The target is late endosomal/lysosomal adaptor and MAPK and MTOR activator 5 from Aphidomorpha, possibly a single domain of it. Its site comprises a helix, the exposed edge of a neighboring beta sheet, and nearby loops.

Target sequence: MEQSVLDEVSQLQSEHNVVGVLVSDNRGLCIFSSGGVKSDVSGHITFIANHISKLDTNEPYPTIVLKSDNKSCLIKGCENSCVSVLYENKQ

Starting minibinder: MKKLSEMSLEEQEEFFDKIKKNGKGKLSFYDEDDNPVIFEIEKDDDGIFILTFYDENGEVFYDLEEIIDYALLLKKN

Predicted complex (target, then binder):
Amino acid sequence: MEQSVLDEVSQLQSEHNVVGVLVSDNRGLCIFSSGGVKSDVSGHITFIANHISKLDTNEPYPTIVLKSDNKSCLIKGCENSCVSVLYENKQ
Amino acid sequence: MKKLSEMSLEEQEEFFDKIKKNGKGKLSFYDEDDNPVIFEIEKDDDGIFILTFYDENGEVFYDLEEIIDYALLLKKN
């Protein structure tokens, strides 16, 4: 797992209550899941990441945040995997 | 405003082209139950893409699975 991904997750954990983590491979298969995120969404997350990566040709692995009122999901891809972190929003 | 399934590939490409040019884009559509939904993509100052879904009254959807389902309704044909 790339260090830049680990740095982003660590900063997120310092600022938010993390309630789930999902790691998928580059085919969308779940490698690891914990907490409040279901493993069956791993393929959907990978499709979102691939779609968004086409929006910036200079950034092959953009960071994505799926935002809602109470919870958000940070998605960060790297060469071999995609890490998704579900967290509670701060007030 | 139309259902997302009625949006042409050209209309989808125009939406994403606006995001490439302007760093943001907003799309209003009806889901399959005729509920109005707003989908918004914004690239912030750090290069992070923020995806937000809410109804036309401004409410944000709470369920991660709902957010993912709406994001996947963007067609690729």
């Amino acid at each position: 797992m790339e260090q830049s991904v680990l740095d982003e997750v660590s900063q997120l954990q310092s600022e938010h209550n993390v309630v789930g983590v999902l790691v998928s491979d580059n085919r969308g298969l779940c490698i690891f899941s914990s907490g409040g995120v279901k493993s069956d969404v791993s393929g959907h997350i990978t499709f979102i990441a691939n779609h968004i990566s086409k929006l910036d040709t200079n950034e092959p692995y953009p960071t994505i945040v799926l935002k809602s009122d109470n919870k958000s999901c940070l998605i960060k891809g790297c060469e071999n995997s995609c890490v998704s972190v579900l967290y509670e929003n701060k007030q | 405003m139309k259902k997302l399934s009625e949006m042409s590939l050209e209309e989808q490409e125009e939406f994403f082209d606006k995001i490439k040019k302007n760093g943001k884009g907003k799309l209003s559509f009806y889901d399959e139950d005729d509920n109005p939904v707003i989908f918004e993509i914004e690239k912030d100052d750090d290069g992070i893409f923020i995806l937000t879904f809410y109804d036309e009254n401004g409410e944000v959807f709470y369920d991660l699975e709902e957010i993912i389902d709406y994001a996947l309704l963007l067609k690729k044909n």

The binder's third strand pairs with the target's backbone from T63 to K67, while its two helices meet the target helix that runs through H44 to L55. All structures and outcomes here are computed, and none has been checked by experiment. Mutations are always in the binder, and each round builds on, and is compared with, the best design so far.

Round 1 changes K to R at position 43 and F to V at 49, and is computed to be unfavorable. In the second strand, R43 preserves the salt bridge to target D56. In the third, V49 keeps its backbone hydrogen bonds but no longer reaches target L55 or D56. The smaller side chain probably leaves space unfilled, though neither mutation is tested alone. The starting design stays.

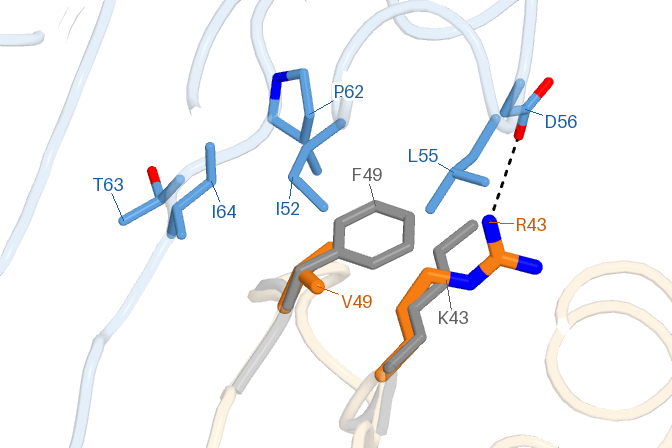
F to V at 49 and K to R at 43 near target I52, L55 and D56, with old side chains gray, new ones orange and target residues blue. Each close-up shows one of several predicted models, with close polar atoms joined by dashes; the text goes by what most predictions agree on, which may be fewer bonds.

Round 2 makes I to E at position 50, Y to M at 62 and E to D at 65, with a neutral computed result. Strand residue E50 adds a salt bridge to target K67, while loop residue M62 loses tyrosine's hydrogen bond to target D69. D65, in the second helix, still pairs with target K38. Gain and loss may cancel, and nothing is kept.

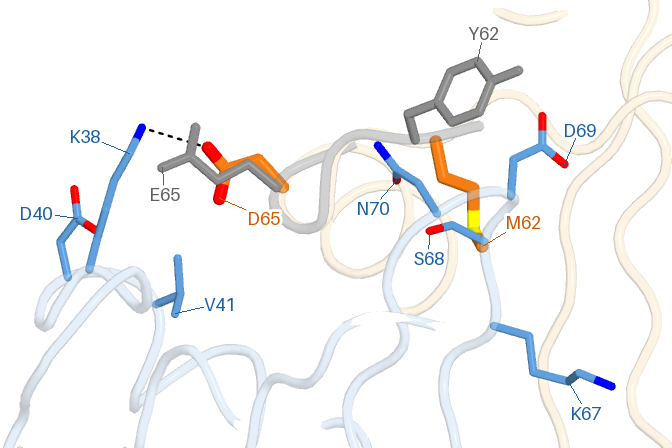
Y to M at 62 and E to D at 65, with target K38, S68 and D69.

In round 3, G to I at position 47, F to L at 49 and A to N at 71 are together computed to be unfavorable. Binder I47 gains contact with target E59 and a backbone hydrogen bond to T63, but L49 gives up target I52, L55 and D56. N71 sets a polar group against the target's hydrophobic I48. As in round 1, losing the aromatic ring is a plausible cost, and the variant is dropped.

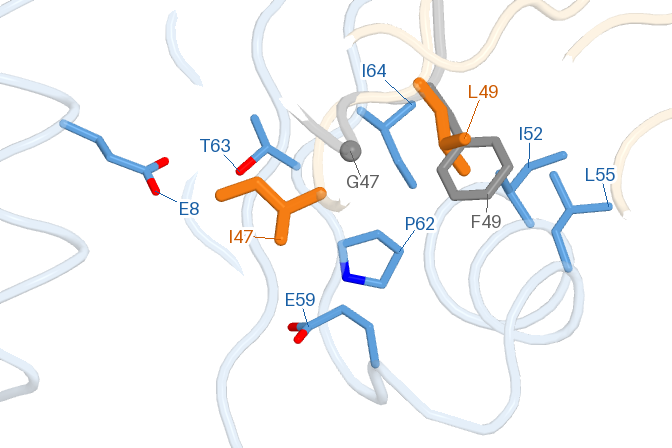
F to L at 49 and G to I at 47, with target I52, L55, E59 and T63.

Round 4 tries I to Q at position 48 and V to L at 60, and the computed effect is negligible. Strand residue Q48 still rests against target T63, and loop residue L60 against target S68 and D69. These polar partners seem to accept either side chain. Neither mutation is retained.

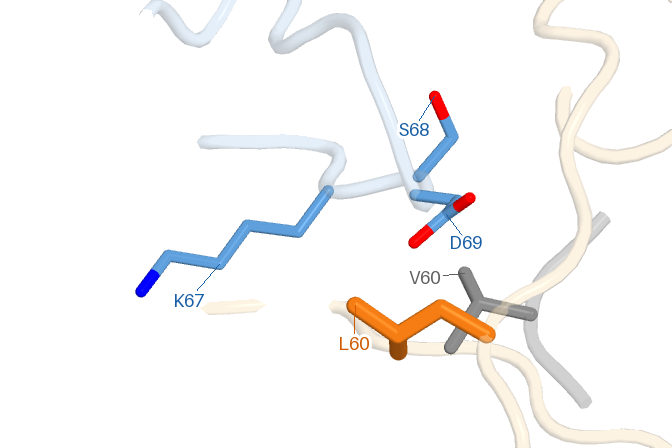
V to L at 60, beside target S68 and D69.

Round 5 combines I to A at position 41, L to P at 51 and L to A at 64. It is computed to be strongly unfavorable and is discarded. The variant cannot be placed reliably on the target. Binder L51 had touched target I52, I64 and L66 and hydrogen-bonded to the backbone of V65 and K67. Proline lacks an amide hydrogen and likely disrupts that pairing, while the alanines remove bulk near target I52 and C73.

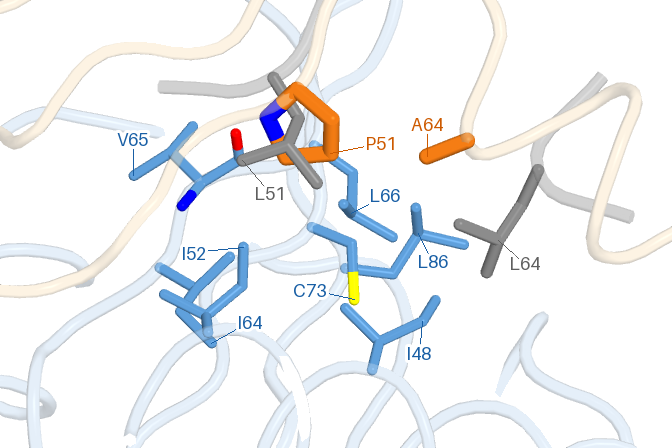
L to P at 51 and L to A at 64, laid onto the earlier pose, near target V65, L66 and C73.

For round 6, K to A at position 20 and E to D at 65 are computed to make little difference. A20, in the first helix, only grazes target L55, and D65 loses the salt bridge to target K38. Neither original contact appears essential, and the starting design remains.

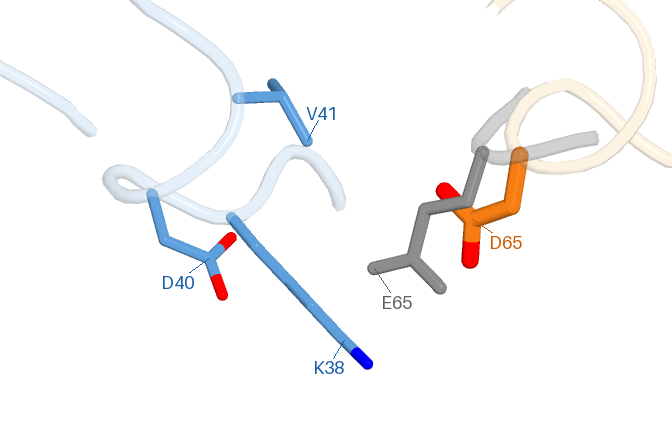
E to D at 65, near target K38 and D40.

Round 7 brings F to E at position 16, I to V at 41 and L to I at 51, and comes out level in the computation. E16, in the first helix, hydrogen-bonds to target H51 and still touches L55, while V41 stays at the fringe of target I52. Binder I51 reproduces leucine's contacts and strand pairing, suggesting that a similar hydrophobic side chain serves here. None is carried forward.

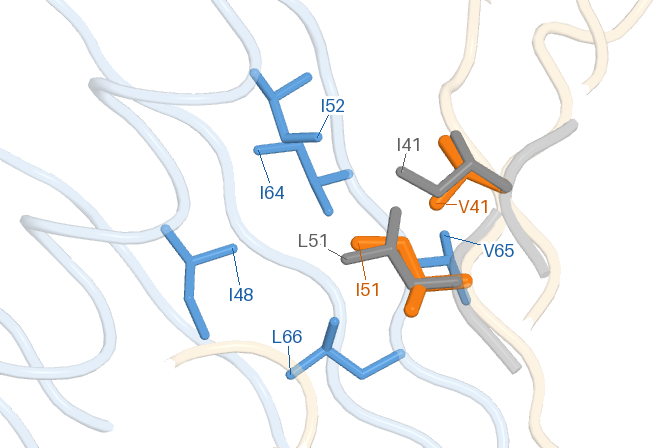
L to I at 51 and I to V at 41, with target I52, I64 and L66.

Round 8 pairs K to R at position 43 with E to Q at 65, and is computed to be neutral. R43 maintains the salt bridge to target D56, whereas uncharged Q65 loses the one to target K38. That exposed charge pair again looks dispensable. The best design so far is unchanged.

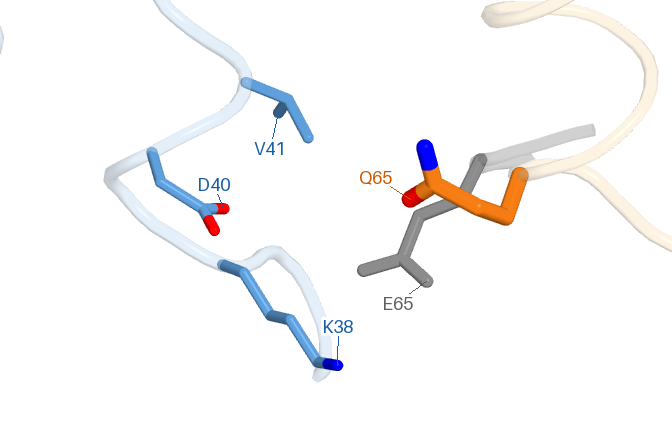
E to Q at 65, near target K38 and V41.

Round 9, with I to N at position 48, I to F at 67 and L to Q at 74, is computed to be unfavorable. N48 still meets target T63, and Q74 brushes target H44. In the second helix, F67 loses isoleucine's contact with target L66, and the binder shifts, drawing its I68 away from target H44. The ring may fit poorly, but the cause is not isolated. The set is rejected.

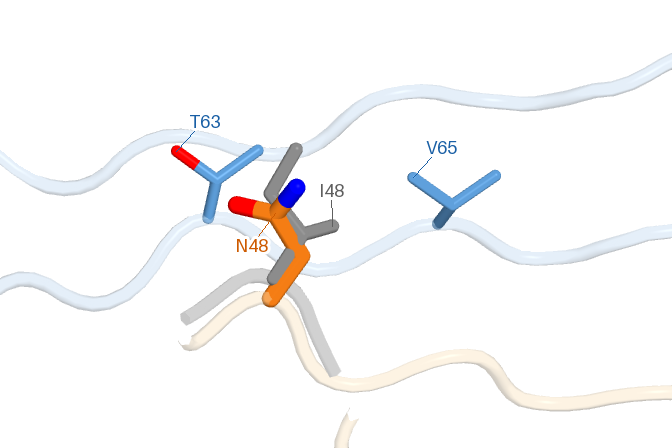
I to N at 48, beside target T63 and V65.

Round 10 changes I to L at position 19 and L to E at 51, and the computed outcome is strongly unfavorable. No dependable binding arrangement emerges. Binder I19 had only skimmed target L55, so the likelier cause is glutamate's charge among target I52, I64 and L66, where it would give up water without finding a partner. Both mutations are dropped.

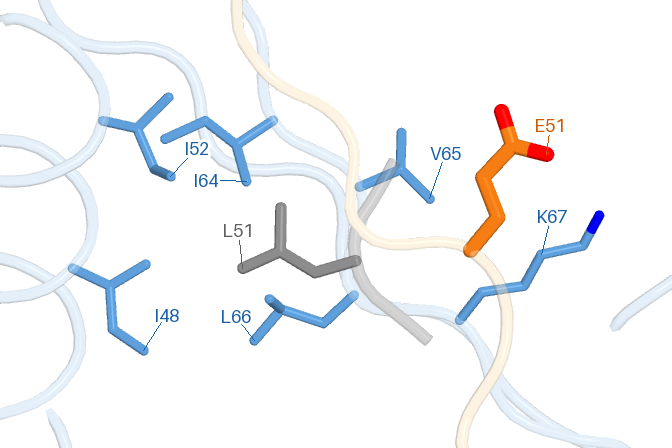
L to E at 51, laid onto the earlier pose, among target I52, I64 and L66.

Round 11 introduces K to R at position 26, F to S at 61 and L to P at 64, and is computed to be favorable. R26, in the first strand, stays off the target, and loop residue S61 barely reaches target D69. P64 trades leucine's contact with target C73 for one with L86. Proline often suits the start of a helix and may steady this one, although credit cannot be separated. All three enter the best design so far.

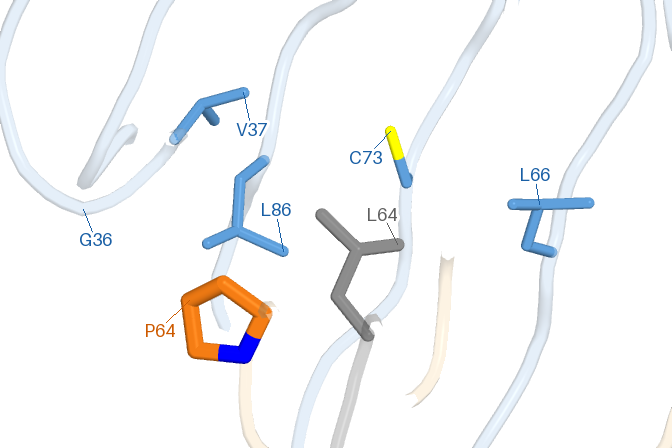
L to P at 64, with target C73 and L86.

In round 12, L to E at position 51 and V to I at 60 are computed to be highly unfavorable. The binder's placement becomes uncertain. Position 60 had only light contact with target S68 and D69, which points again to the charge replacing leucine beside target L66. The round 11 design stands.

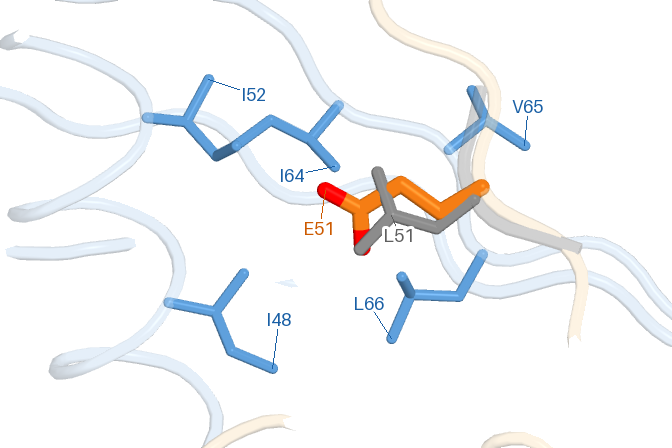
L to E at 51, near target I52, V65 and L66.

Round 13 makes L to E at position 51, I to K at 67 and L to P at 74. The computed effect is severely unfavorable, and none is kept. Again no reliable complex forms. Two hydrophobic binder residues that met target L66 become charged, and proline may distort the second helix near target F47 and H51. Every variant with E51 has fared this way, implicating it even without a test alone.

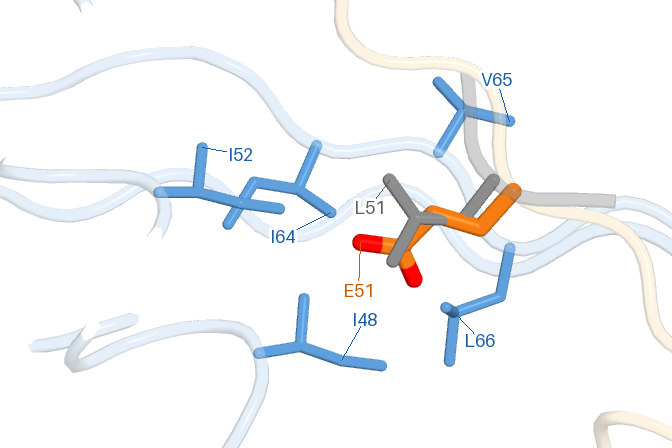
L to E at 51, facing target I48, I64 and L66.

Round 14 tries K to F at position 20 and E to D at 59, which is computed to be strongly unfavorable. F20 touches target D56 as well as L55, while binder I19 and F49 lose contact with L55. Loop position 59 stays clear of the target. The ring may crowd its neighbors, but the contacts hardly explain so large a drop. The variant is set aside.

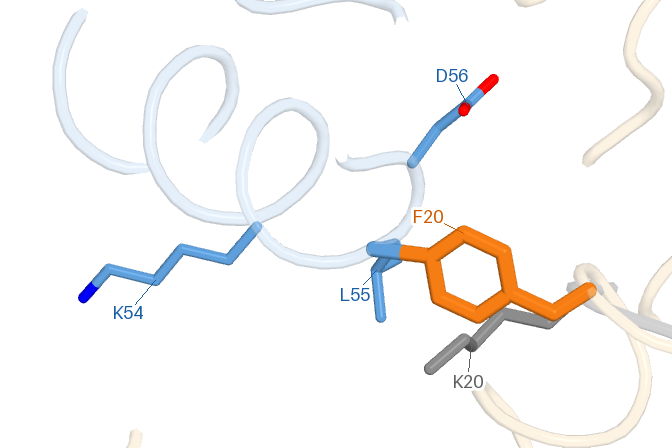
K to F at 20, near target K54, L55 and D56.

With F to W at position 16 and I to L at 48, round 15 is computed to be unfavorable. W16 hydrogen-bonds to target H51 and spreads over H51, I52 and L55, and binder L48 adds contact with target V65. Binder F49 loses target D56, but the contacts offer no clear explanation. Added contact does not ensure a better fit, and neither mutation stays.

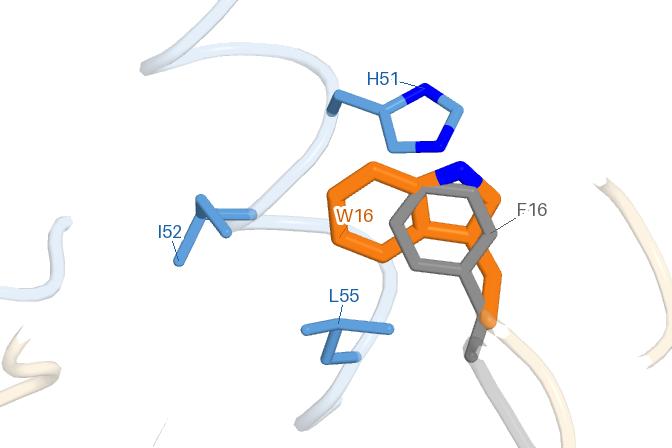
F to W at 16, with target H51, I52 and L55.

Round 16 combines K to R at position 43, V to P at 60 and L to V at 72, and the computed result is favorable. R43 keeps the salt bridge to target D56. P60 settles against target S68 and D69 and gains a backbone hydrogen bond to D69, perhaps by stiffening the loop. V72, in the second helix, touches target F47 as well as H44. The three are carried forward together.

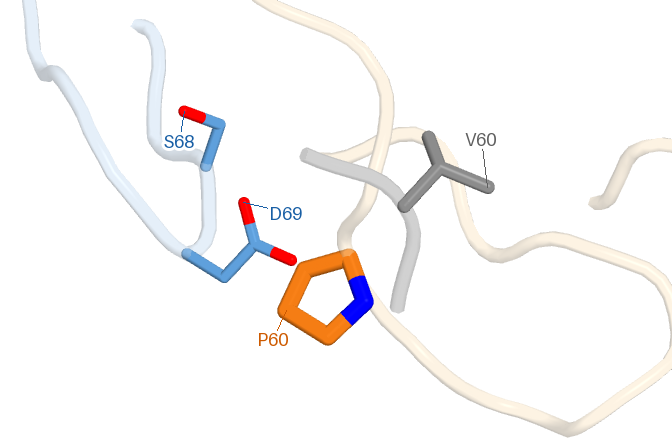
V to P at 60, with the old binder laid onto the new pose, beside target S68 and D69.

Round 17 changes Y to K at position 54 and K to M at 75, and is computed to be favorable. Binder K54, in the third strand, makes no lasting target contact. At the end of the second helix, K75 had a backbone hydrogen bond to target H51, whereas M75 lies across target F47, I48, H51 and I52. A flexible, uncharged side chain plausibly suits this largely hydrophobic patch, though it is not tested alone. Both mutations are kept.

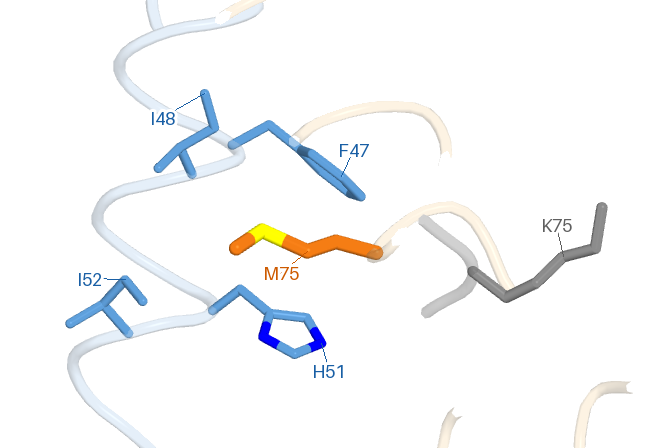
K to M at 75, with target F47, I48, H51 and I52.

The round 17 design is the best overall, predicted to be far better than the start, with a confidently modelled interface. It carries the mutations from rounds 11, 16 and 17.

Final sequence: MKKLSEMSLEEQEEFFDKIKKNGKGRLSFYDEDDNPVIFEIERDDDGIFILTFKDENGEPSYDPEEIIDYAVLLMKN

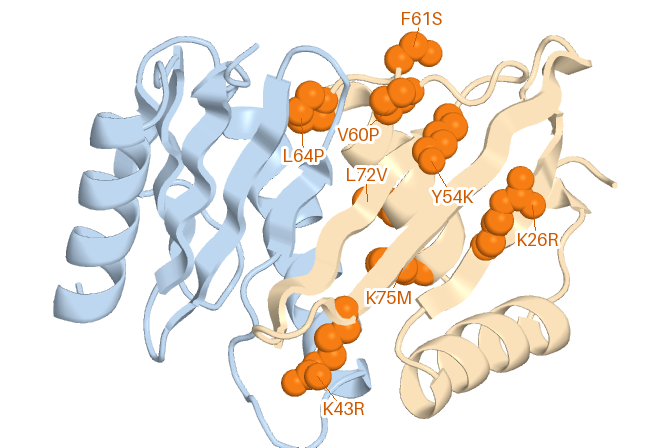
The whole final complex, with the target pale blue, the binder pale orange and side chains that differ from the start as orange spheres.

For this target, the predictions favor a binder strand that pairs through positions 49 and 51 with the backbone of target T63, V65 and K67. Phenylalanine at 49 reaches target I52 and L55, while leucine or isoleucine at 51 covers L66. They also favor a hydrophobic face on the second helix, with I67 against target L66, and I68, A71, V72 and M75 along the target helix from H44 to I52. Prolines at binder positions 60 and 64 accompany gains, and lysine or arginine at 43 pairs with target D56. The salt bridge to target K38 appears optional.

The predictions weigh most consistently against glutamate at binder position 51. Proline there, smaller side chains at 49, phenylalanine or lysine at 67, and larger aromatic residues at 16 or 20 also look best avoided, bearing in mind that each was tried only alongside other mutations.